# Side-chain requirements of a minibinder against a PIN domain protein

A surface rich in charged side chains poses a chemical problem: a binder must displace water from it without leaving charges or hydrogen-bonding groups unpartnered. The site considered here, on a PIN domain-containing protein from the TACK group, mixes glutamate and arginine with methionine, valine and tyrosine, mostly on helices. All complexes described are models, and the binding outcomes are predicted from them rather than measured.

Target sequence: MRRILLDSSFLLGITELSIGMEELMSIYPRAELLTTRSVIRELSQLAGRKRRAKVAIEVIRGYDVRVLEEFDGEADEDIVRAAKQLGCAVVTFDLKLKNELLREGVPVVYLRAKKKLVLEDPSKLSED

Starting binder, 63 residues: MSYREKLKEVAKELIKISKYREIYQEVYKYADGLSEDQARMLYAKLYRIYLILKYYGEDELEQ

Predicted structure:
Amino acid sequence: MRRILLDSSFLLGITELSIGMEELMSIYPRAELLTTRSVIRELSQLAGRKRRAKVAIEVIRGYDVRVLEEFDGEADEDIVRAAKQLGCAVVTFDLKLKNELLREGVPVVYLRAKKKLVLEDPSKLSED
Amino acid sequence: MSYREKLKEVAKELIKISKYREIYQEVYKYADGLSEDQARMLYAKLYRIYLILKYYGEDELEQ
């Protein structure tokens, strides 16, 4: 069973894009879904003025996403630390975070050409 | 009635009847005869429509 950590950019993008939980589940139908308390706090702060953030919180509930309570600092830093500590992949739409995660050896699910989710796993790739 | 229109009607009934935290269980009742993977995909489709209805309103579905 693969564990996948959801960042804020993925969760906020779900209702704006045709690509979201359906596409993630088609790639990883039985993944354990995780996020951090810092991501939830970031979304909660936005939810007062952004409907997308309210929806993102509801997605967390409707898919029973596990919240990592020990990661309650800065959201991007926590995503990197949690992924490394737990050995899990991250799904993100943020290109800067993606590149940082790949440099740290963390597998990343990201949006290619605004059309589909793809996995890049630096531990399994030998091509340059 | 198209498949998409049928999904909208099911989502509207889920709002009327279902408690929020039991939506998965209610969707499963509509998934009779489906594989587990097909039921999960049905859930994902219905839950998206449910969220649009709840937070954006029916007008956002009529596109």

The binder meets the target mainly through its third helix. Each variant is compared with the parent sequence, the best design up to that point. Target residues are always labelled as such; all others belong to the binder.

1. R40S+A44V+R48V+Y56L edits four sites along helix 3. R40 lies against target M25, near the like charge of target R30; A44 touches target E22; R48 hydrogen-bonds to the backbone of target L17; and Y56 rests on target R51 and V55. The variant is predicted to weaken binding, and no reliable pose emerges. Losing three long side chains may remove too much contact.

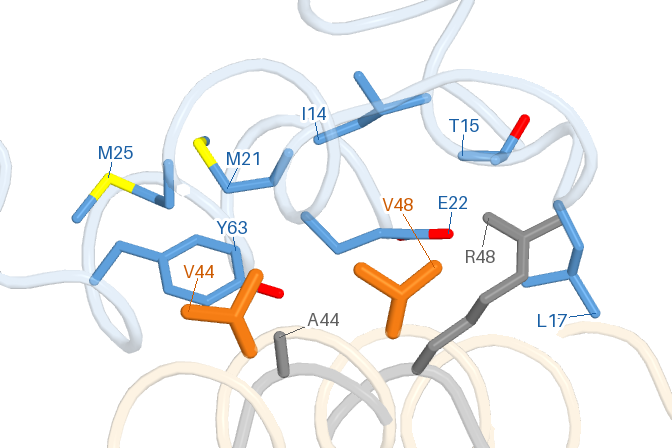
A44V and R48V near target L17, E22 and M25, with old side chains in gray, new ones in orange and target residues in blue. Dashes in these pictures mark polar contacts in a single prediction; only those that persist from model to model count as bonds in the text.

2. In R40N+K45R+Y47K+R48E, positions 40 and 48 change alongside K45, which grazes target E22, and Y47, which lies across target E58, G62 and Y63 and bonds to the E58 backbone. Predicted affinity is lower. The placement is uncertain, but losing the ring and putting an acid near target E22 are both plausible costs.

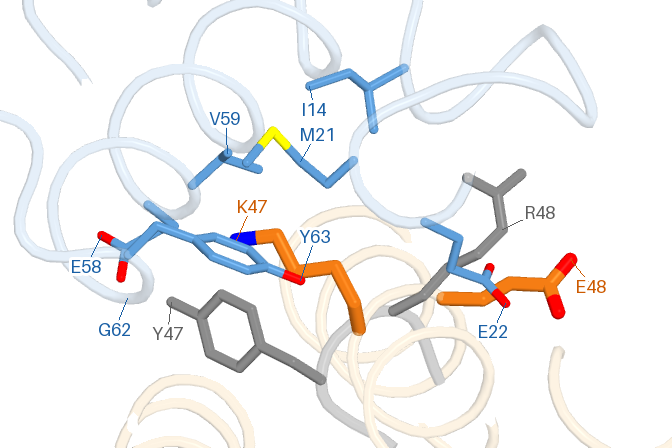
Y47K and R48E, overlaid on the parent's pose, near target E22, E58, G62 and Y63.

3. R40Q+R48D+L51F+Y55F replaces the same two arginines, together with L51, which touches target V55 and E58, and Y55, which lies along target R51, K54 and V55 and hydrogen-bonds to target E58. Computed binding goes down sharply, with no dependable pose. Phenylalanine cannot make the tyrosine's hydroxyl bond, although any of the edits could contribute.

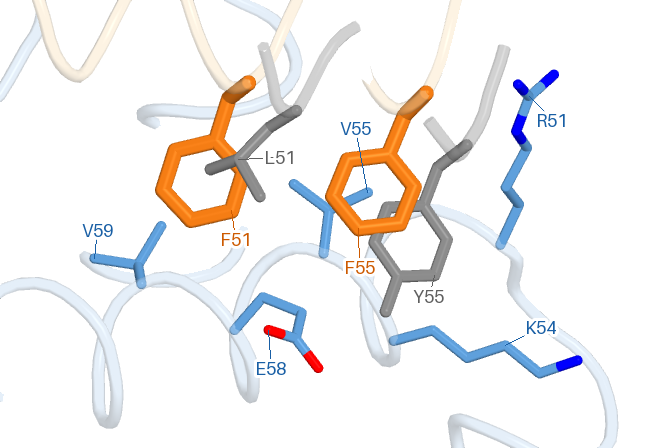
Y55F and L51F beside target R51, K54, V55 and E58.

4. Y24R+Y47F changes Y24, a helix 2 residue without stable target contact, and removes the hydroxyl through which Y47 bonds to the backbone of target E58. The pair is predicted to strengthen binding and becomes the parent sequence. R24 hydrogen-bonds to the backbone of target G62, while F47 keeps the ring's contacts and adds target V59. Arginine suits an exposed carbonyl and phenylalanine a nonpolar patch, so either may account for the gain.

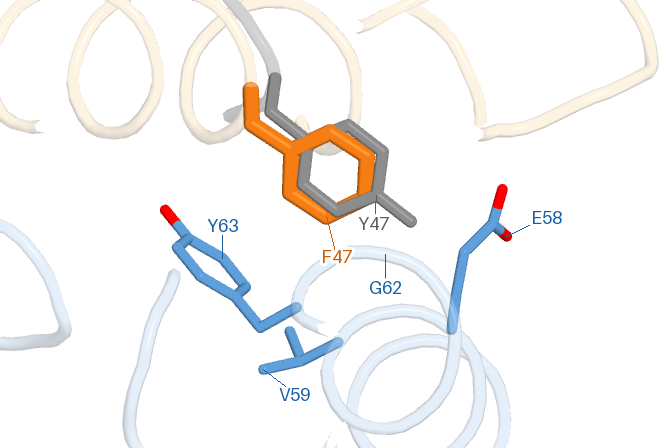
Y47F among target E58, V59, G62 and Y63.

5. M41P+F47V alters M41, which spans target E22, M25 and S26, and the ring lying on target E58, V59, G62 and Y63. Predicted affinity falls steeply, and the model cannot place the binder with confidence. Proline probably disturbs helix 3, and valine covers much less surface than phenylalanine.

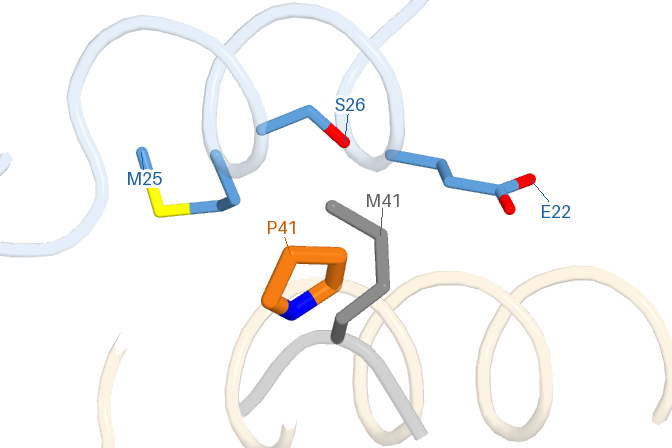
M41P next to target E22, M25 and S26.

6. R24D+Y43L+K45A+Y50F affects R24 and Y43, both bonded to the backbone of target G62, with Y43 also touching target Y63. K45 forms a salt bridge with target E22, and Y50 brushes target E58. Predicted affinity is much lower, and the pose is unresolved. Aspartate cannot donate to a carbonyl and alanine cannot pair with glutamate, so several losses probably combine.

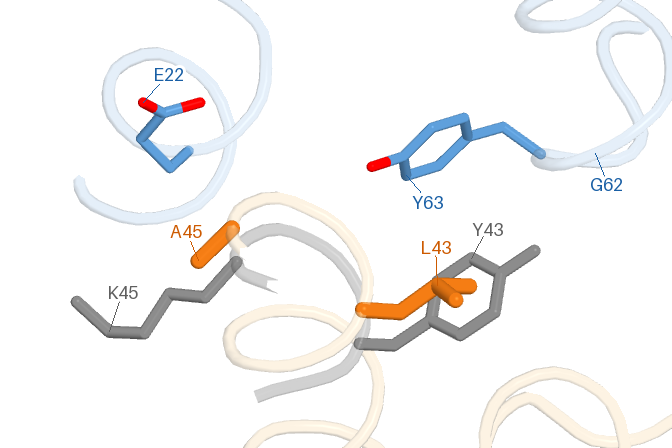
Y43L and K45A with target E22, G62 and Y63.

7. A44V+R48T changes the alanine against target E22 and an arginine that now only skims target I14, T15, S18 and E22. Computed binding goes down. V44 reaches target M25 and Y63 as well, and K6 pairs with target D64, but the R24 bond to target G62 and the D37 salt bridge to target R30 disappear. The bulkier valine may shift the binder, exchanging established contacts for new ones.

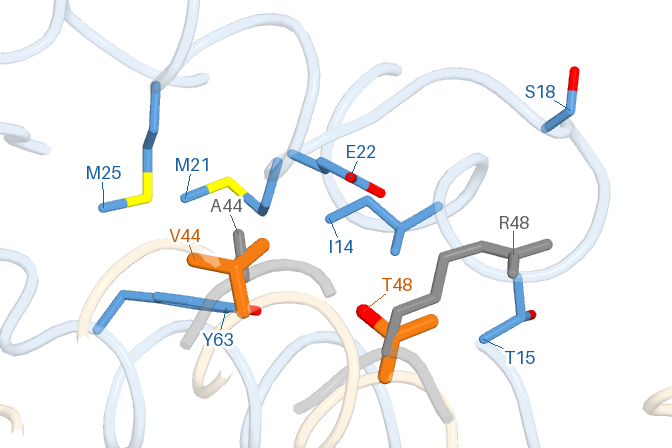
A44V and R48T near target E22, M25 and Y63.

8. A44R+Y50N replaces the methyl group facing target E22 and the ring at the margin of target E58. The edits are predicted to weaken binding greatly, and no convincing pose is found. Arginine could in principle pair with the glutamate, but there may be too little room at position 44.

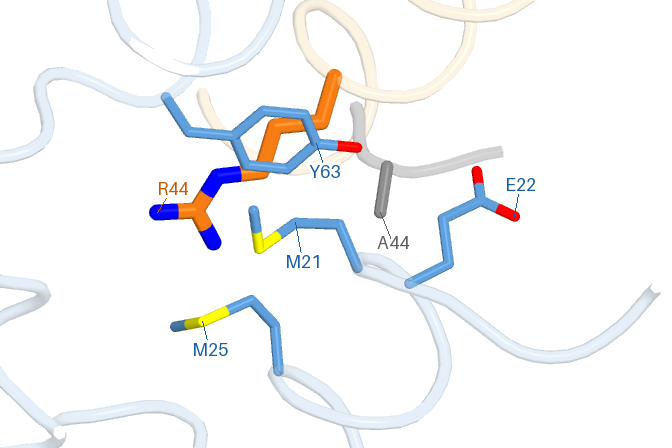
A44R facing target M21, E22, M25 and Y63.

9. E36D+Y50W edits two peripheral residues, in light contact with target R30 and E58 respectively. Predicted affinity falls. D36 makes no lasting contact, and W50 still only brushes target E58. R48 gains a salt bridge to target E22, but packing is lost between K54 and target E58 and between Y55 and target K54, suggesting that the larger ring may unsettle its neighbours.

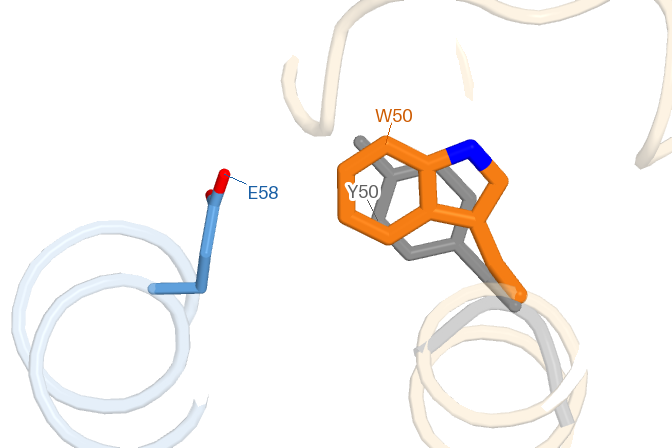
Y50W beside target E58.

10. Y50S+L51F shortens the side chain skirting target E58 and enlarges the leucine that touches target T15, V55 and E58. Computed binding goes down markedly, without a trustworthy pose. Both variants carrying L51F fare badly, which is consistent with crowding, though neither isolates the edit.

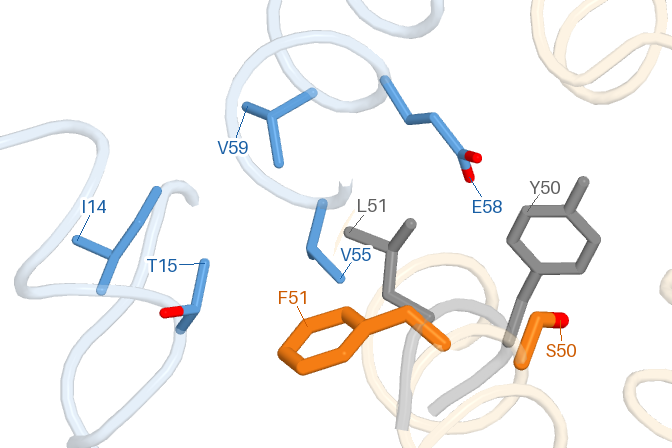
L51F and Y50S near target T15, V55 and E58.

11. L34Y+Y43F changes a loop residue with no persistent target contact and the tyrosine that lies on target G62 and Y63, bonding to the G62 backbone. Predicted affinity rises, and both edits are carried forward. Y34 also lacks stable contact. F43 keeps the packing, while R24 adds a bond to the backbone of target R61 and a contact with target D64. Removing the hydroxyl may give the arginine better access, although an indirect effect of Y34 cannot be excluded.

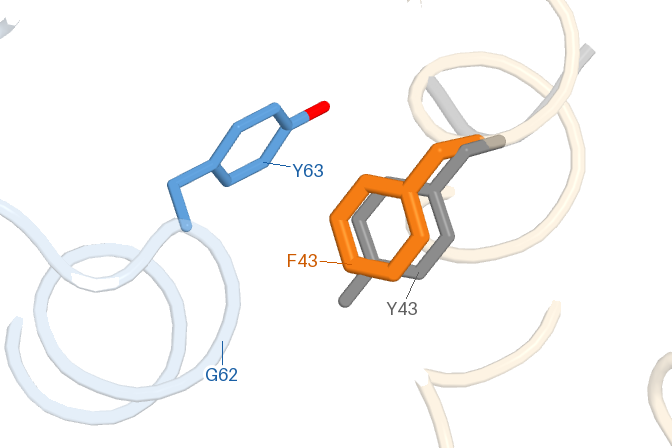
Y43F against target G62 and Y63.

12. Y20W+F43Y+R48D+Y56S replaces Y20, which bonds to target E58 and lies on target R61 and G62, and F43, on target G62 and Y63. R48 grazes target L17 and E22, and Y56 rests on target R51. Predicted affinity is far lower, and no pose is well defined. Altered ring contacts and an acid near target E22 are possible causes.

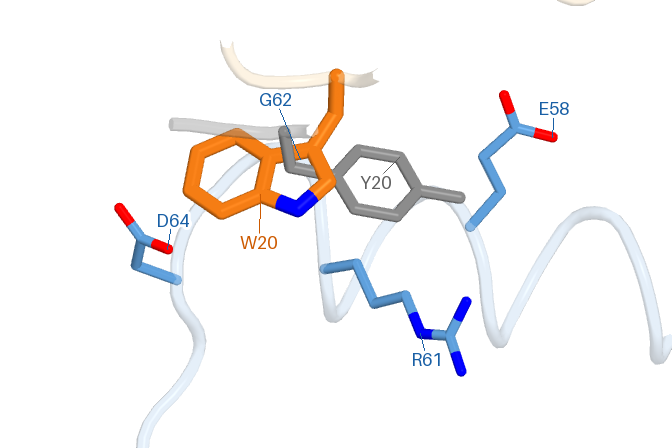
Y20W near target E58, R61, G62 and D64.

13. S2T+I15L+R40K+M41L combines two positions lacking stable target contact with R40, which bonds to the backbone of target P29 and A31 beside target R30, and M41, on target E22, M25 and S26. Computed binding goes up, making this the parent sequence. T2 and L15 add no steady contacts, K40 keeps the P29 bond, L41 retains only target S26, and A44 gains target M25. Helix 3 may sit closer, but the contacts do not clearly explain the gain.

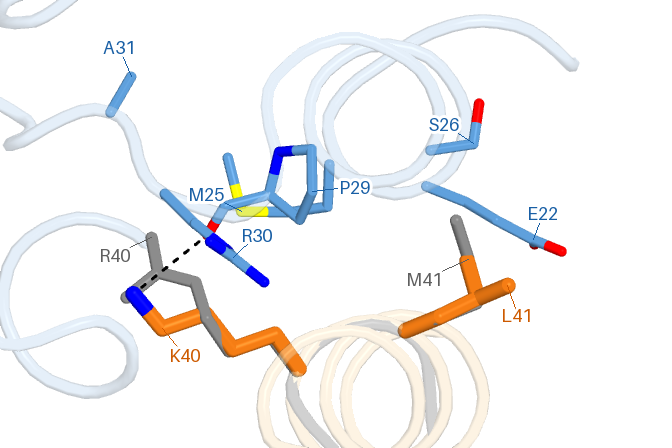
R40K and M41L near target M25, S26, P29 and R30.

14. Y20K+R24Y+K40R+F43Y changes Y20, on target E58, R61 and G62; R24, bonded to the backbone of target R61 and G62; K40, bonded to target P29; and F43, on target G62 and Y63. The variant is predicted to weaken binding substantially. K20 pairs with target D64, and R40 and Y43 regain their earlier backbone bonds, but Y24 has no stable contact and position 20 loses target E58. The new polar contacts apparently cannot replace the hold that helix 2 provided.

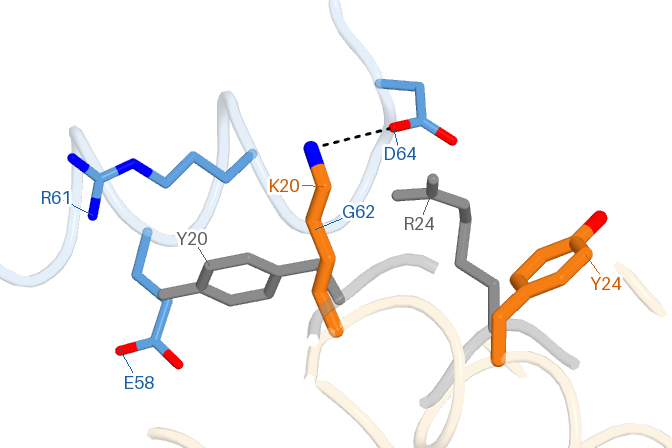
Y20K and R24Y with target E58, R61, G62 and D64.

15. R24S+F43W edits the arginine that engages target R61, G62 and D64 and the nearby ring on target G62 and Y63. Predicted affinity falls a long way. W43 keeps the ring's contacts, but S24 makes none that persist, and A44 loses target M25. Serine is probably too short to reach the backbone, and tryptophan may also displace helix 3.

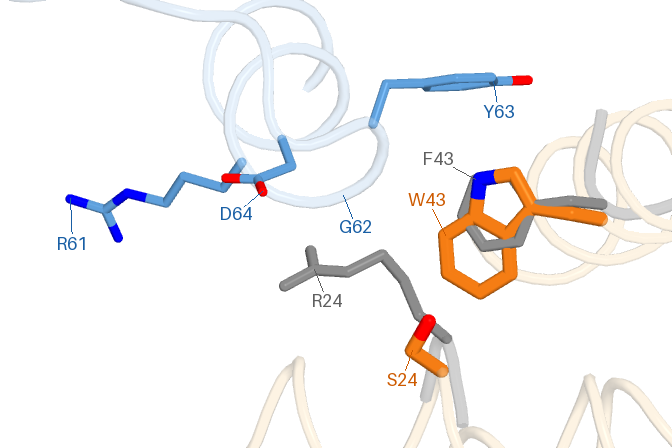
F43W and R24S near target R61, G62, Y63 and D64.

16. K40I+L51N replaces the lysine bonded to the backbone of target P29 and the leucine against target E58. Computed binding goes down heavily, and the binder has no reliable placement. Isoleucine cannot supply that bond, and asparagine is likely a poor match for the nonpolar stem of the glutamate.

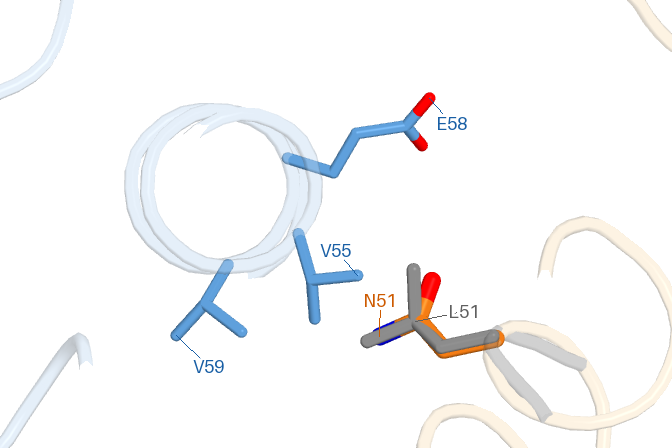
L51N, overlaid on the parent's pose, near target V55, E58 and V59.

The best design is variant 13, which carries S2T+I15L+Y24R+L34Y+R40K+M41L+Y43F+Y47F. Its interface is modelled with confidence, and its predicted affinity is far higher than that of the starting binder.

Final sequence: MTYREKLKEVAKELLKISKYREIRQEVYKYADGYSEDQAKLLFAKLFRIYLILKYYGEDELEQ

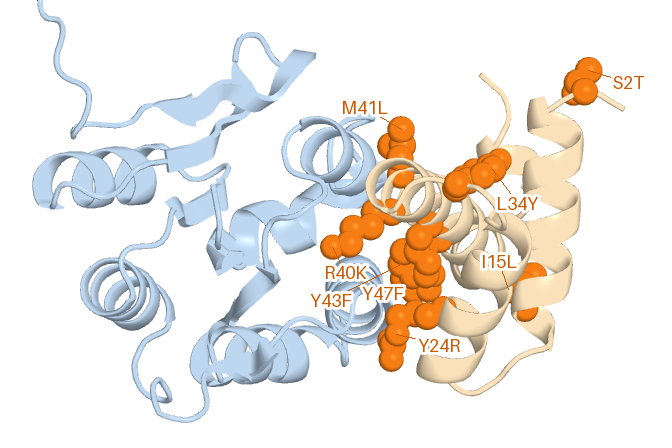
The final complex, with the target in pale blue, the binder in pale orange and side chains that differ from the start as orange spheres.

For this target, the predictions favor a nonpolar core of F43 and F47 over target G62 and Y63, a small A44 against target E22 and M25, and leucines at 41 and 51. They favor a long hydrogen-bond donor, R24, for the backbone of target R61 and G62, and K40 for that of target P29. Target E58 is held by Y20, K54 and Y55, with Y55 and Y56 also covering target R51 and V55. Salt bridges from D37 to target R30 and from K45 to target E22 complete the interface.

The predictions disfavor more bulk at 44, a ring or a polar group at 51, proline in helix 3, an acid at 48, and the loss of R24 or the ring at 47. Every replacement of R48 or Y50 also belongs to a poorer variant, despite their light contacts. Because all edits come in groups, these preferences remain inferences about individual positions.